Reading the interface of a minibinder against a Myxococcota leucine rich repeat variant

The surface this binder covered was a largely helical patch on a leucine rich repeat variant protein from Myxococcota, with aliphatic and aromatic side chains lying among histidines and charged residues. All structures here were modelled, so every effect on binding is a prediction rather than a measurement.

Target sequence: MGPDHILPRLKAIRDARMRVLALVEGFREGDAGTWVEAFEAIVSRAHLVADPDALEALEAITHAAAEPGLSYEIKKAMYTAATERGMFAIARLFLSVSPNMAPDPQLKKALASERPLKPAGRPLTLGERKALARTHRREELLLLVRDPHPDVVAILLENPHVTETEILKIASTRPAVPASLAKLAAHPRWSVRHAVKRALVMNPSTPLADAIRIVTTLRAQELAELAADPALPEPLRRHAADLHAASQRRPQA

Starting binder, 65 residues: SKQEVAAEALRKGREIVEEADLESEDDREEARDELEEIFDEVASAYPENGRVVDILFFLFVAQLR

Co-folded model of the target and the binder:
């Protein structure tokens, strides 16, 4: 499926799951710039006039962006194209460049949670959120992985029921608090995982010093991708380019 | 329907942001609290897709910065 005339094309597909699959296949064939421009038009119609066709299309797009079979390179291309164009709502769809989140049934049930984290009709205090971050219940964990506060993140990093999936959500979330990403970058168990390293260096909110340190452990192709990513700080892009150039030269001995 | 819940939330959200005094931090905080209450209803209508809720909520909250 191409990005042209997305709304009528999606509407012609009656099955919601088939809409998602059609978009995912289309993402593999199309130019990311053209796709994000089409998505921005849909988001604008949903936002400005509450167009029911645009709202239904947004459901399919959000599921397609989260599809486990969607390659990292496609997600990164979409994110880069959206940020280059100032389309930050669309960039947020692809911020989780790592969630190959095939929803397990428990996770899907948690996203269907009937309650937000407001048990008394009020926002939870920091202390309440920190206490809840020790939970074993995945529905609560899914809500807490979006909590930007570094103390909440620190507790989630030590929670034995948190998996790499949740950690990658934390690392890929935008906007992120730099202190929260710093705690992840320093974590002895999570920070050594390659997927976590990639997510951190590709998040513009990661403190520059941590990103520069992590980038030294990446492969040549990953260094080239970072060097070309305009969403990243110039010093990080330049450092990645220098490391890439060095990796293309033969080591001594 | 979930589309009707979302449409009502979007209309209310536009009114909240348009009526808020964006130079007043108290008004921005109150507008944010009102948006959160409205979007709790949207979250209930979209239980399997929190990303729709996140995107729509972000569009309003970004205007309050």
């Amino acid at each position: 499926m191409g990005p042209d005339h997305i709304l009528p094309r999606l509407k012609a597909i009656r099955d919601a799951r088939m809409r998602v699959l059609a978009l995912v296949e289309g993402f593999r064939e199309g130019d990311a710039g053209t796709w994000v421009e089409a998505f921005e038009a849909i988001v604008s119609r949903a936002h400005l006039v509450a167009d029911p066709d645009a709202l239904e299309a947004l459901e399919a797009i959000t599921h397609a962006a989260a599809e486990p079979g969607l390659s990292y390179e496609i997600k990164k291309a979409m994110y880069t194209a959206a940020t280059e164009r100032g389309m930050f709502a669309i960039a947020r769809l692809f911020l989780s460049v790592s969630p190959n989140m095939a929803p397990d049934p428990q996770l899907k049930k948690a996203l269907a949670s009937e309650r937000p984290l407001k048990p008394a009709g009020r926002p939870l205090t920091l202390g309440e959120r920190k206490a809840l971050a020790r939970t074993h219940r995945r529905e609560e964990l899914l809500l807490l992985v979006r909590d930007p506060h570094p103390d909440v993140v620190a507790i989630l990093l030590e929670n034995p029921h948190v998996t790499e999936t949740e950690i990658l959500k934390i690392a890929s979330t935008r906007p992120a608090v730099p202190a929260s990403l710093a705690k992840l970058a320093a974590h002895p168990r999570w920070s050594v995982r390659h997927a976590v390293k990639r997510a951190l260096v590709m998040n513009p909110s990661t403190p520059l010093a941590d990103a520069i340190r992590i980038v030294t452990t990446l492969r040549a192709q990953e260094l080239a991708e970072l060097a070309a990513d305009p969403a990243l700080p110039e010093p990080l892009r330049r450092h990645a380019a220098d490391l890439h150039a060095a990796s293309q030269r033969r080591p001594q001995a | 329907s979930k589309q009707e819940v979302a449409a009502e939330a979007l209309r209310k959200g536009r009114e909240i942001v348009e009526e808020a005094d964006l130079e007043s931090e108290d008004d921005r905080e109150e507008a944010r609290d009102e948006l959160e209450e409205i979007f709790d209803e949207v979250a209930s209508a979209y239980p399997e897709n929190g990303r729709v809720v996140d995107i729509l909520f972000f569009l309003f909250v970004a205007q309050l910065r």

In the starting model, the binder's third helix lay across target V43, H47, L58, F88, A89 and L93, with a salt bridge from binder D54 to target R92. The first helix ran past target H47, A50 and L55, and the loop before the third helix approached target E59, T62 and H63. Each variant was made from the best design so far, called the parent, and compared with it.

1. Once R14H was introduced, the predicted interaction weakened sharply. In the parent, R14 on the first helix hydrogen-bonded to the backbone of target H47 and L48, whereas the variant could not be placed confidently on the target. Histidine is shorter than arginine and may have been unable to make those bonds from this starting pose.

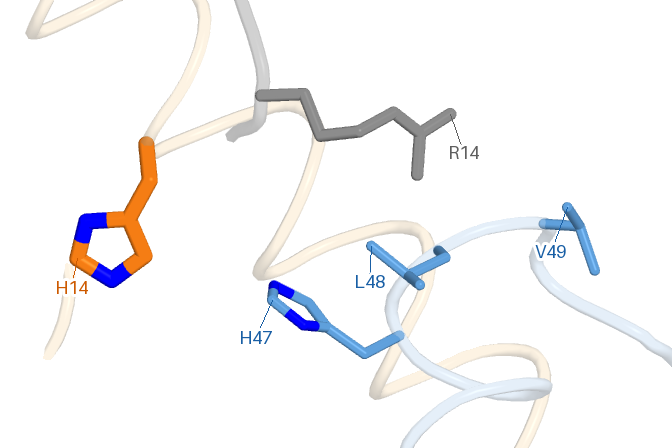
R14H near target H47, L48 and V49, with the old side chain gray, the new one orange and target residues blue. Each close-up shows one of several predicted models, with close polar atoms joined by dashes; only those that persist from model to model count as bonds in the text.

2. The modelled effect of E48W/V52Y/L59T was a large drop in target engagement, with no reliable pose. On the third helix, V52 had packed against target L58, E59 and T62, and L59 against target V43, H47 and A89; loop residue E48 only grazed target H63. Tyrosine could have crowded the first site and threonine underfilled the second, but the substitutions were not separated.

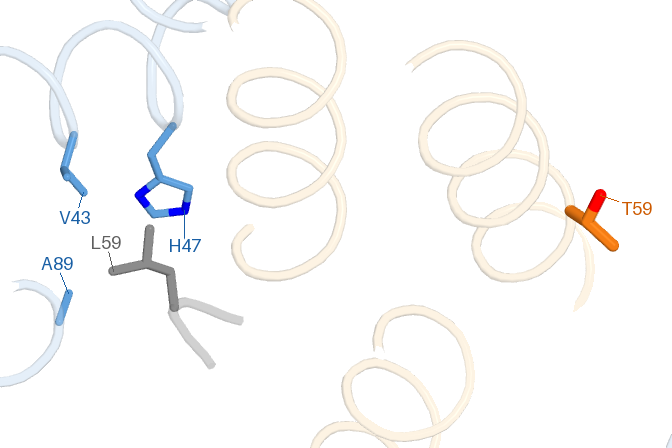
L59T beside target V43, H47 and A89.

3. With A6M/R51Q/F58V, the binder's predicted grip loosened greatly, and its placement became uncertain. A6 had touched target L55. On the third helix, R51 had rested on target T62 and hydrogen-bonded to the backbone of target L93, while F58 covered target F88, A89 and R92. Glutamine offers less reach than arginine and valine far less surface than phenylalanine, though no single change can be blamed.

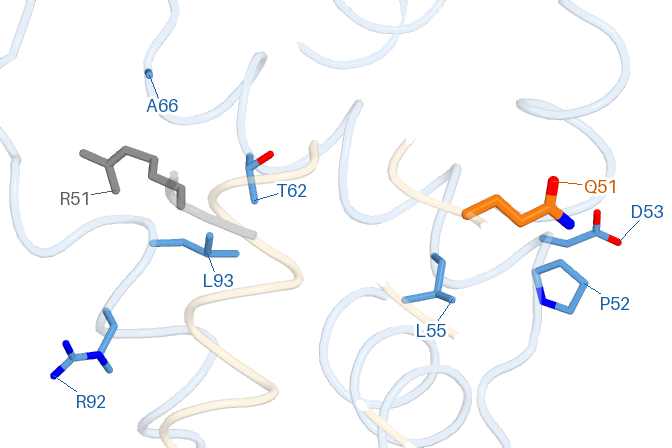
R51Q with target residues including T62, R92 and L93.

4. The L10K/I55P/F58Y variant probably bound much less strongly, and no dependable complex emerged. L10 had packed against target H47 and A50, and I55 against target A89 and L93. The variant put a charge into the first contact, a helix-breaking proline into the second and a hydroxyl onto the F58 ring. Any of these could have disturbed the packing.

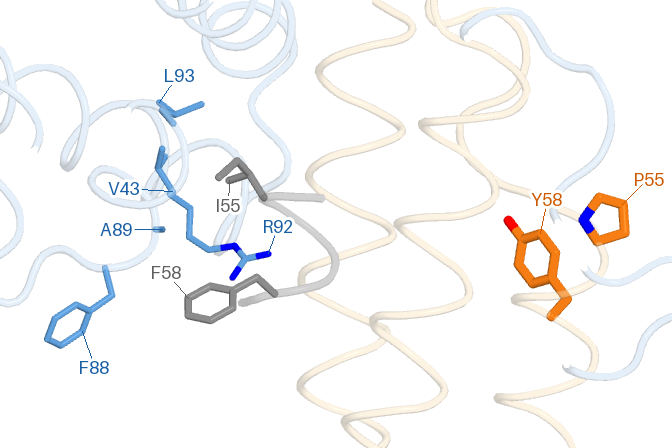
I55P and F58Y near target V43, F88, A89, R92 and L93.

5. After Y46I/N49D/R51K, the computed interaction was far weaker and the pose unresolved. In the binder's loop, Y46 had leaned on target E59, and N49 had hydrogen-bonded to target T62, H63 and the backbone of E59. Aspartate loses the amide donor and brings negative charge near that glutamate, while lysine has fewer donors than R51 had. These are plausible costs, tested only together.

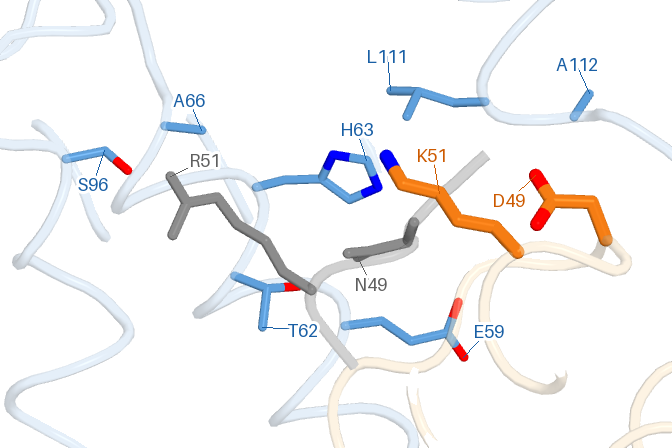
R51K and N49D with target residues including E59, T62 and H63.

6. Q63E markedly reduced predicted engagement. Q63, near the end of the third helix, had made only glancing contact with target H47, yet the glutamate version had no trustworthy pose. The added charge may have been unwelcome, but so slight a contact does not explain the result.

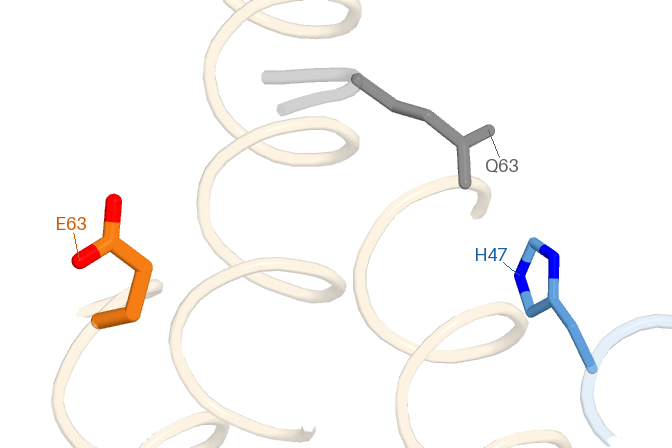
Q63E beside target H47.

7. P47F/N49S/R51Y loosened the modelled grip severely, leaving no well-defined complex. Binder P47 had no steady target contact, although proline may have helped shape the loop. Serine shortened the hydrogen-bonding side chain at 49, and tyrosine replaced the flexible arginine that reached target T62 and L93. Their individual contributions remained unknown.

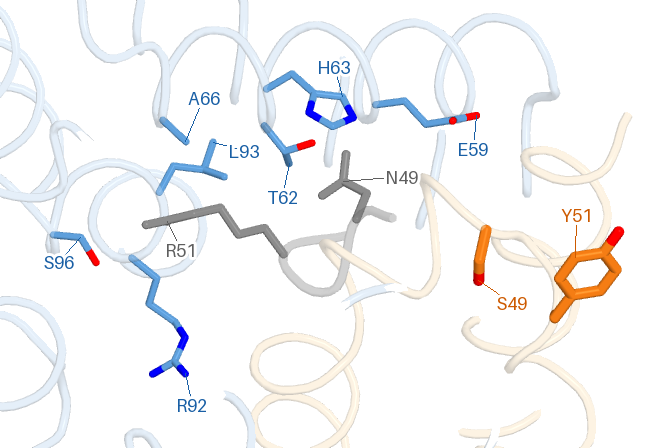
R51Y and N49S with target residues including E59, T62, H63 and L93.

8. The L59H variant was expected to bind less strongly than the parent. Histidine kept the leucine's contacts with target V43 and H47 and added a hydrogen bond to target E40, but no longer packed on target A89. The pose shifted, and binder V52 lost contact with target T62. The new polar bond apparently did not repay the lost packing.

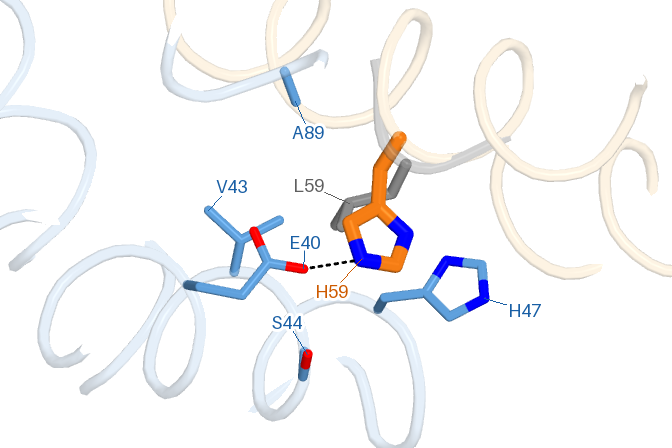
L59H among target E40, V43, S44, H47 and A89, with the parent laid onto the variant's pose.

9. With L56I in place, the predicted interaction weakened greatly. L56, on the third helix, had packed against target L58; with isoleucine, the binder's position could not be established. Hydrophobicity was preserved, so the likelier problem was shape, since isoleucine branches closer to the backbone and fits a helix differently.

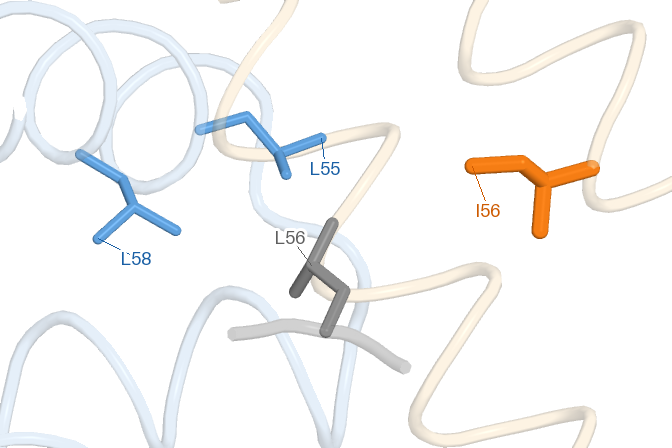
L56I near target L55 and L58.

10. For L10M/E48G/L56F, computed engagement fell far below the parent's, without a credible pose. The leucines that had packed on target H47 and A50 (binder L10) and target L58 (binder L56) became a more flexible chain and a bulkier ring, while glycine probably made the loop more mobile. Staying hydrophobic at both packing sites was not enough in this combination.

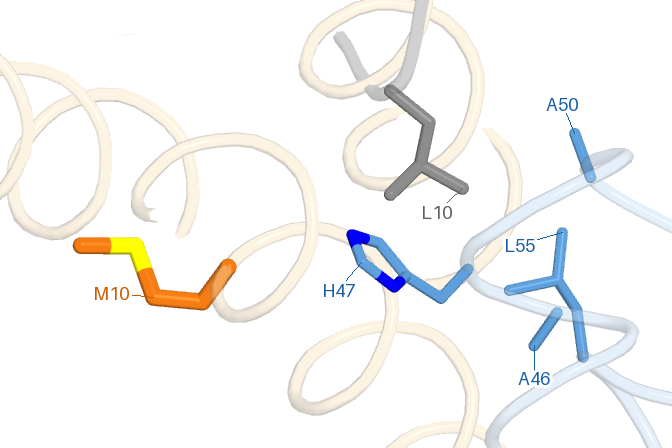
L10M among target A46, H47, A50 and L55.

11. The binder was altered by Q3E/E37K/D40E, and its predicted hold became much looser, with no settled placement. Q3, early in the first helix, had packed against target L55, while E37 and D40 on the second helix made no steady target contact. A glutamate at 3 might have been repelled by nearby target E56 and E59, but it was not tested alone.

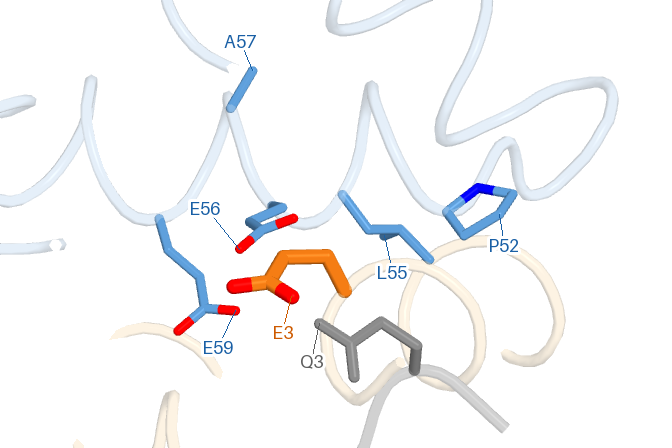
Q3E with target residues including P52, L55, E56 and E59.

12. The Y46F variant probably bound far less strongly. The loop tyrosine had packed against target E59, and removing only its hydroxyl left the complex poorly defined. No hydrogen bond from that hydroxyl to the target had been evident, so the contacts offer little explanation.

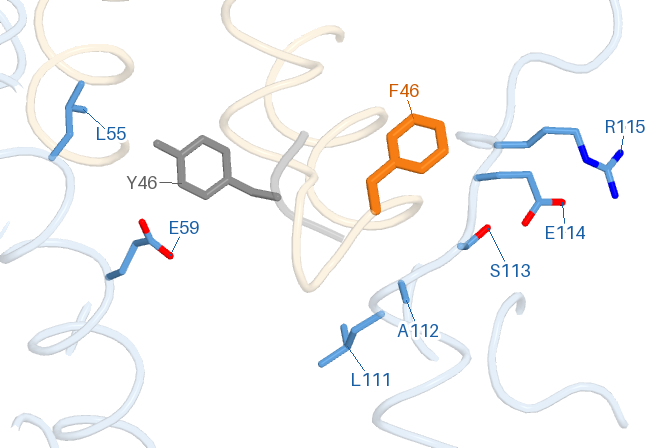
Y46F with target residues including L55, E59 and R115.

13. Once A6I was introduced, the predicted interaction strengthened greatly. Like the alanine, the isoleucine on the first helix packed against target L55, but it offered much more nonpolar surface. The pose shifted: binder L56 gained packing on target H47, and binder N49 gained a hydrogen bond to target E59 while losing those to target T62 and H63. Binder Y46 also came away from target E59. The larger side chain probably filled the space beside target L55 better and reseated the binder. This variant became the parent.

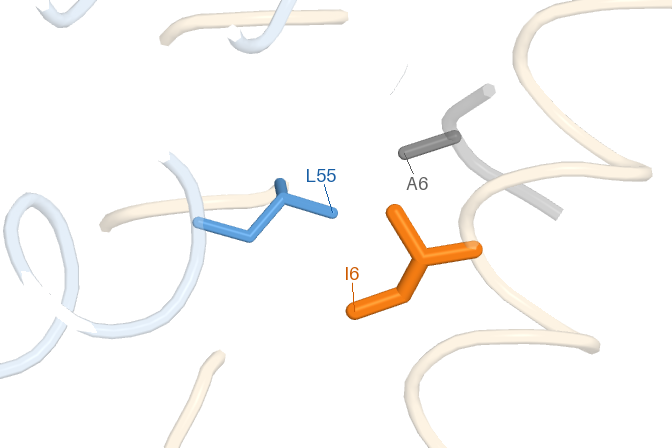
A6I beside target L55.

14. R14H/V17I/G50A improved modelled engagement relative to the new parent. By now R14 only brushed target H47 and L48, whereas H14 packed against both and hydrogen-bonded to the backbone of H47. Binder positions 17 and 50 had no steady target contact before or after, though alanine may have steadied the start of the third helix. The pose shifted again, bringing binder I55 against target A89. R14H alone had fared badly in variant 1, so its effect seemed to depend on the pose set by I6, on its companion substitutions, or on both. All three were carried forward.

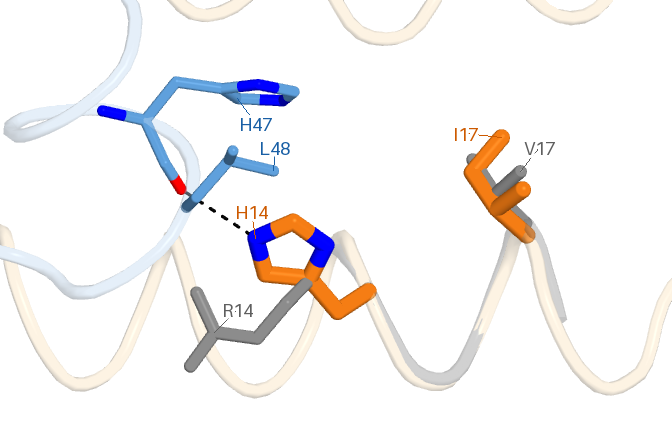
R14H and V17I, with target H47 and L48 drawn and the parent laid onto the variant's pose.

15. I55L sharply loosened the predicted grip. I55 had sat against target A89 and L93, and the leucine version yielded no convincing pose. The two side chains are isomers, which suggests that this site on the third helix depended on the position of the branch as well as on nonpolar bulk.

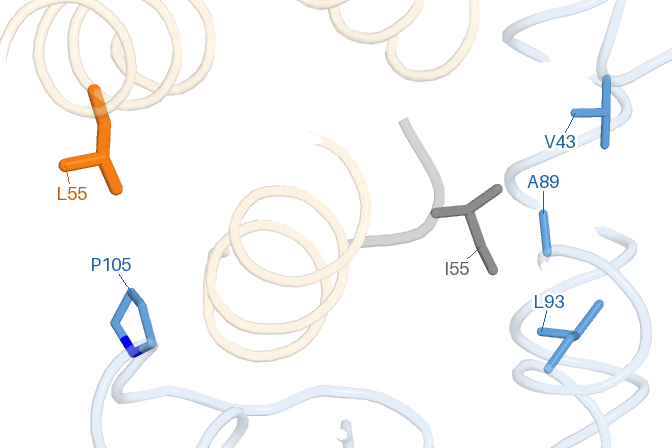
I55L near target V43, A89, L93 and P105.

16. The E48D variant was predicted to bind much less strongly, and its orientation was left in doubt. In this parent, E48 hydrogen-bonded to target H63 through its own backbone. Aspartate retains both that backbone and the charge, so any explanation is indirect; it may have favored a different loop conformation.

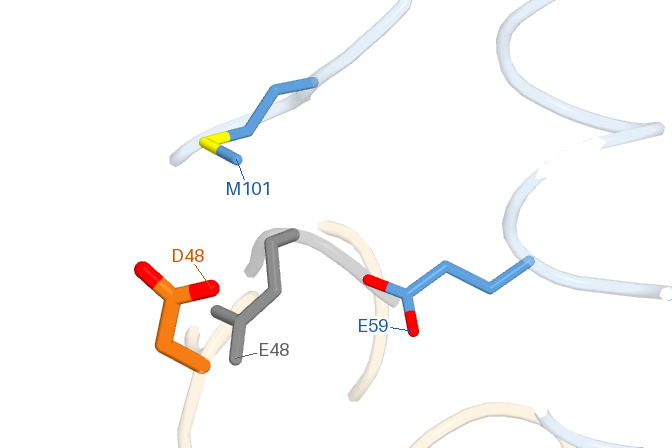
E48D with target E59 and M101.

17. With L59I, the computed interaction persisted essentially unaltered. The pose shifted, but isoleucine packed against target H47 and A89 just as leucine had. Taken with variant 8, this suggested that the site preferred an aliphatic side chain while tolerating different branching. The parent kept its leucine.

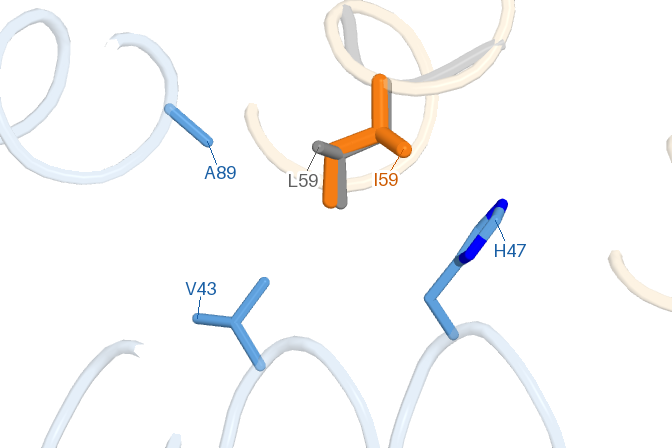
L59I beside target V43, H47 and A89, with the parent laid onto the variant's pose.

18. E29Q greatly reduced predicted engagement, and the binder could no longer be positioned with confidence. In the parent, E29 on the second helix formed a salt bridge with target K169. Glutamine is nearly the same size but neutral, so the loss of that charge pairing was the likely cause.

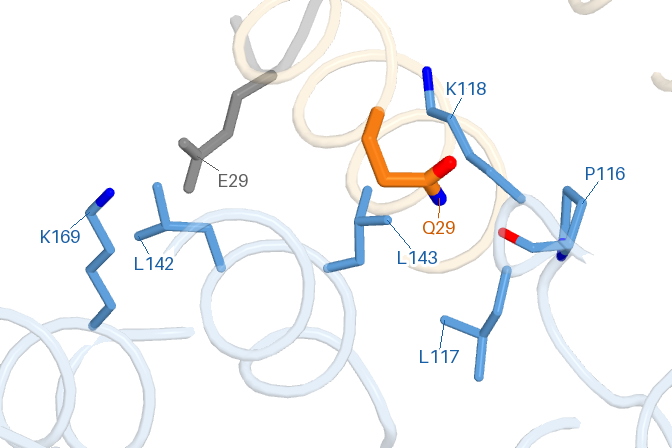
E29Q with target residues including L142, L143 and K169.

The best design overall was variant 14, carrying A6I/R14H/V17I/G50A. Its interface was modelled with confidence, and its predicted binding was far better than that of the starting binder.

Final binder: SKQEVIAEALRKGHEIIEEADLESEDDREEARDELEEIFDEVASAYPENARVVDILFFLFVAQLR

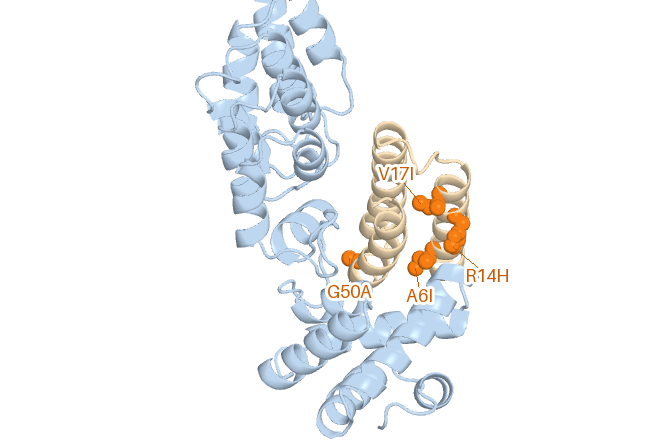
The final complex, with the target pale blue, the binder pale orange and the side chains that differ from the start as orange spheres.

For this target, the predictions favored a nonpolar core of well-fitted side chains. On the binder's first helix, that meant isoleucine at 6 against target L55, the only gain traced to a single substitution, and leucine at 10 against target H47 and A50. On the third helix, it meant V52 against target L58 and E59, I55 against target A89 and L93, and F58 across target F88, A89, R92 and P116. Binder L56, L59 and F60 gathered around target H47, with either leucine or isoleucine acceptable at 59. The support for L10, V52 and F58 came from contacts and combined substitutions, and F60 was never varied.

Around that core, the favored design paired charges: binder K2 with target E59, binder D54 with target R92, and binder E29 with target K169, the only one of these pairs tested. It also used hydrogen bonds from binder N49 to target E59, from binder R51 to the backbone of target T62 and L93, and from binder H14 to the backbone of target H47, although that histidine was favored only alongside I6, I17 and A50. The models argued against histidine at binder position 59, neutralizing position 29 and adding negative charge at 63. They also argued against assuming that a conservative change is safe, since Y46F, E48D, I55L and L56I each brought a large predicted loss in the parent where it was tried.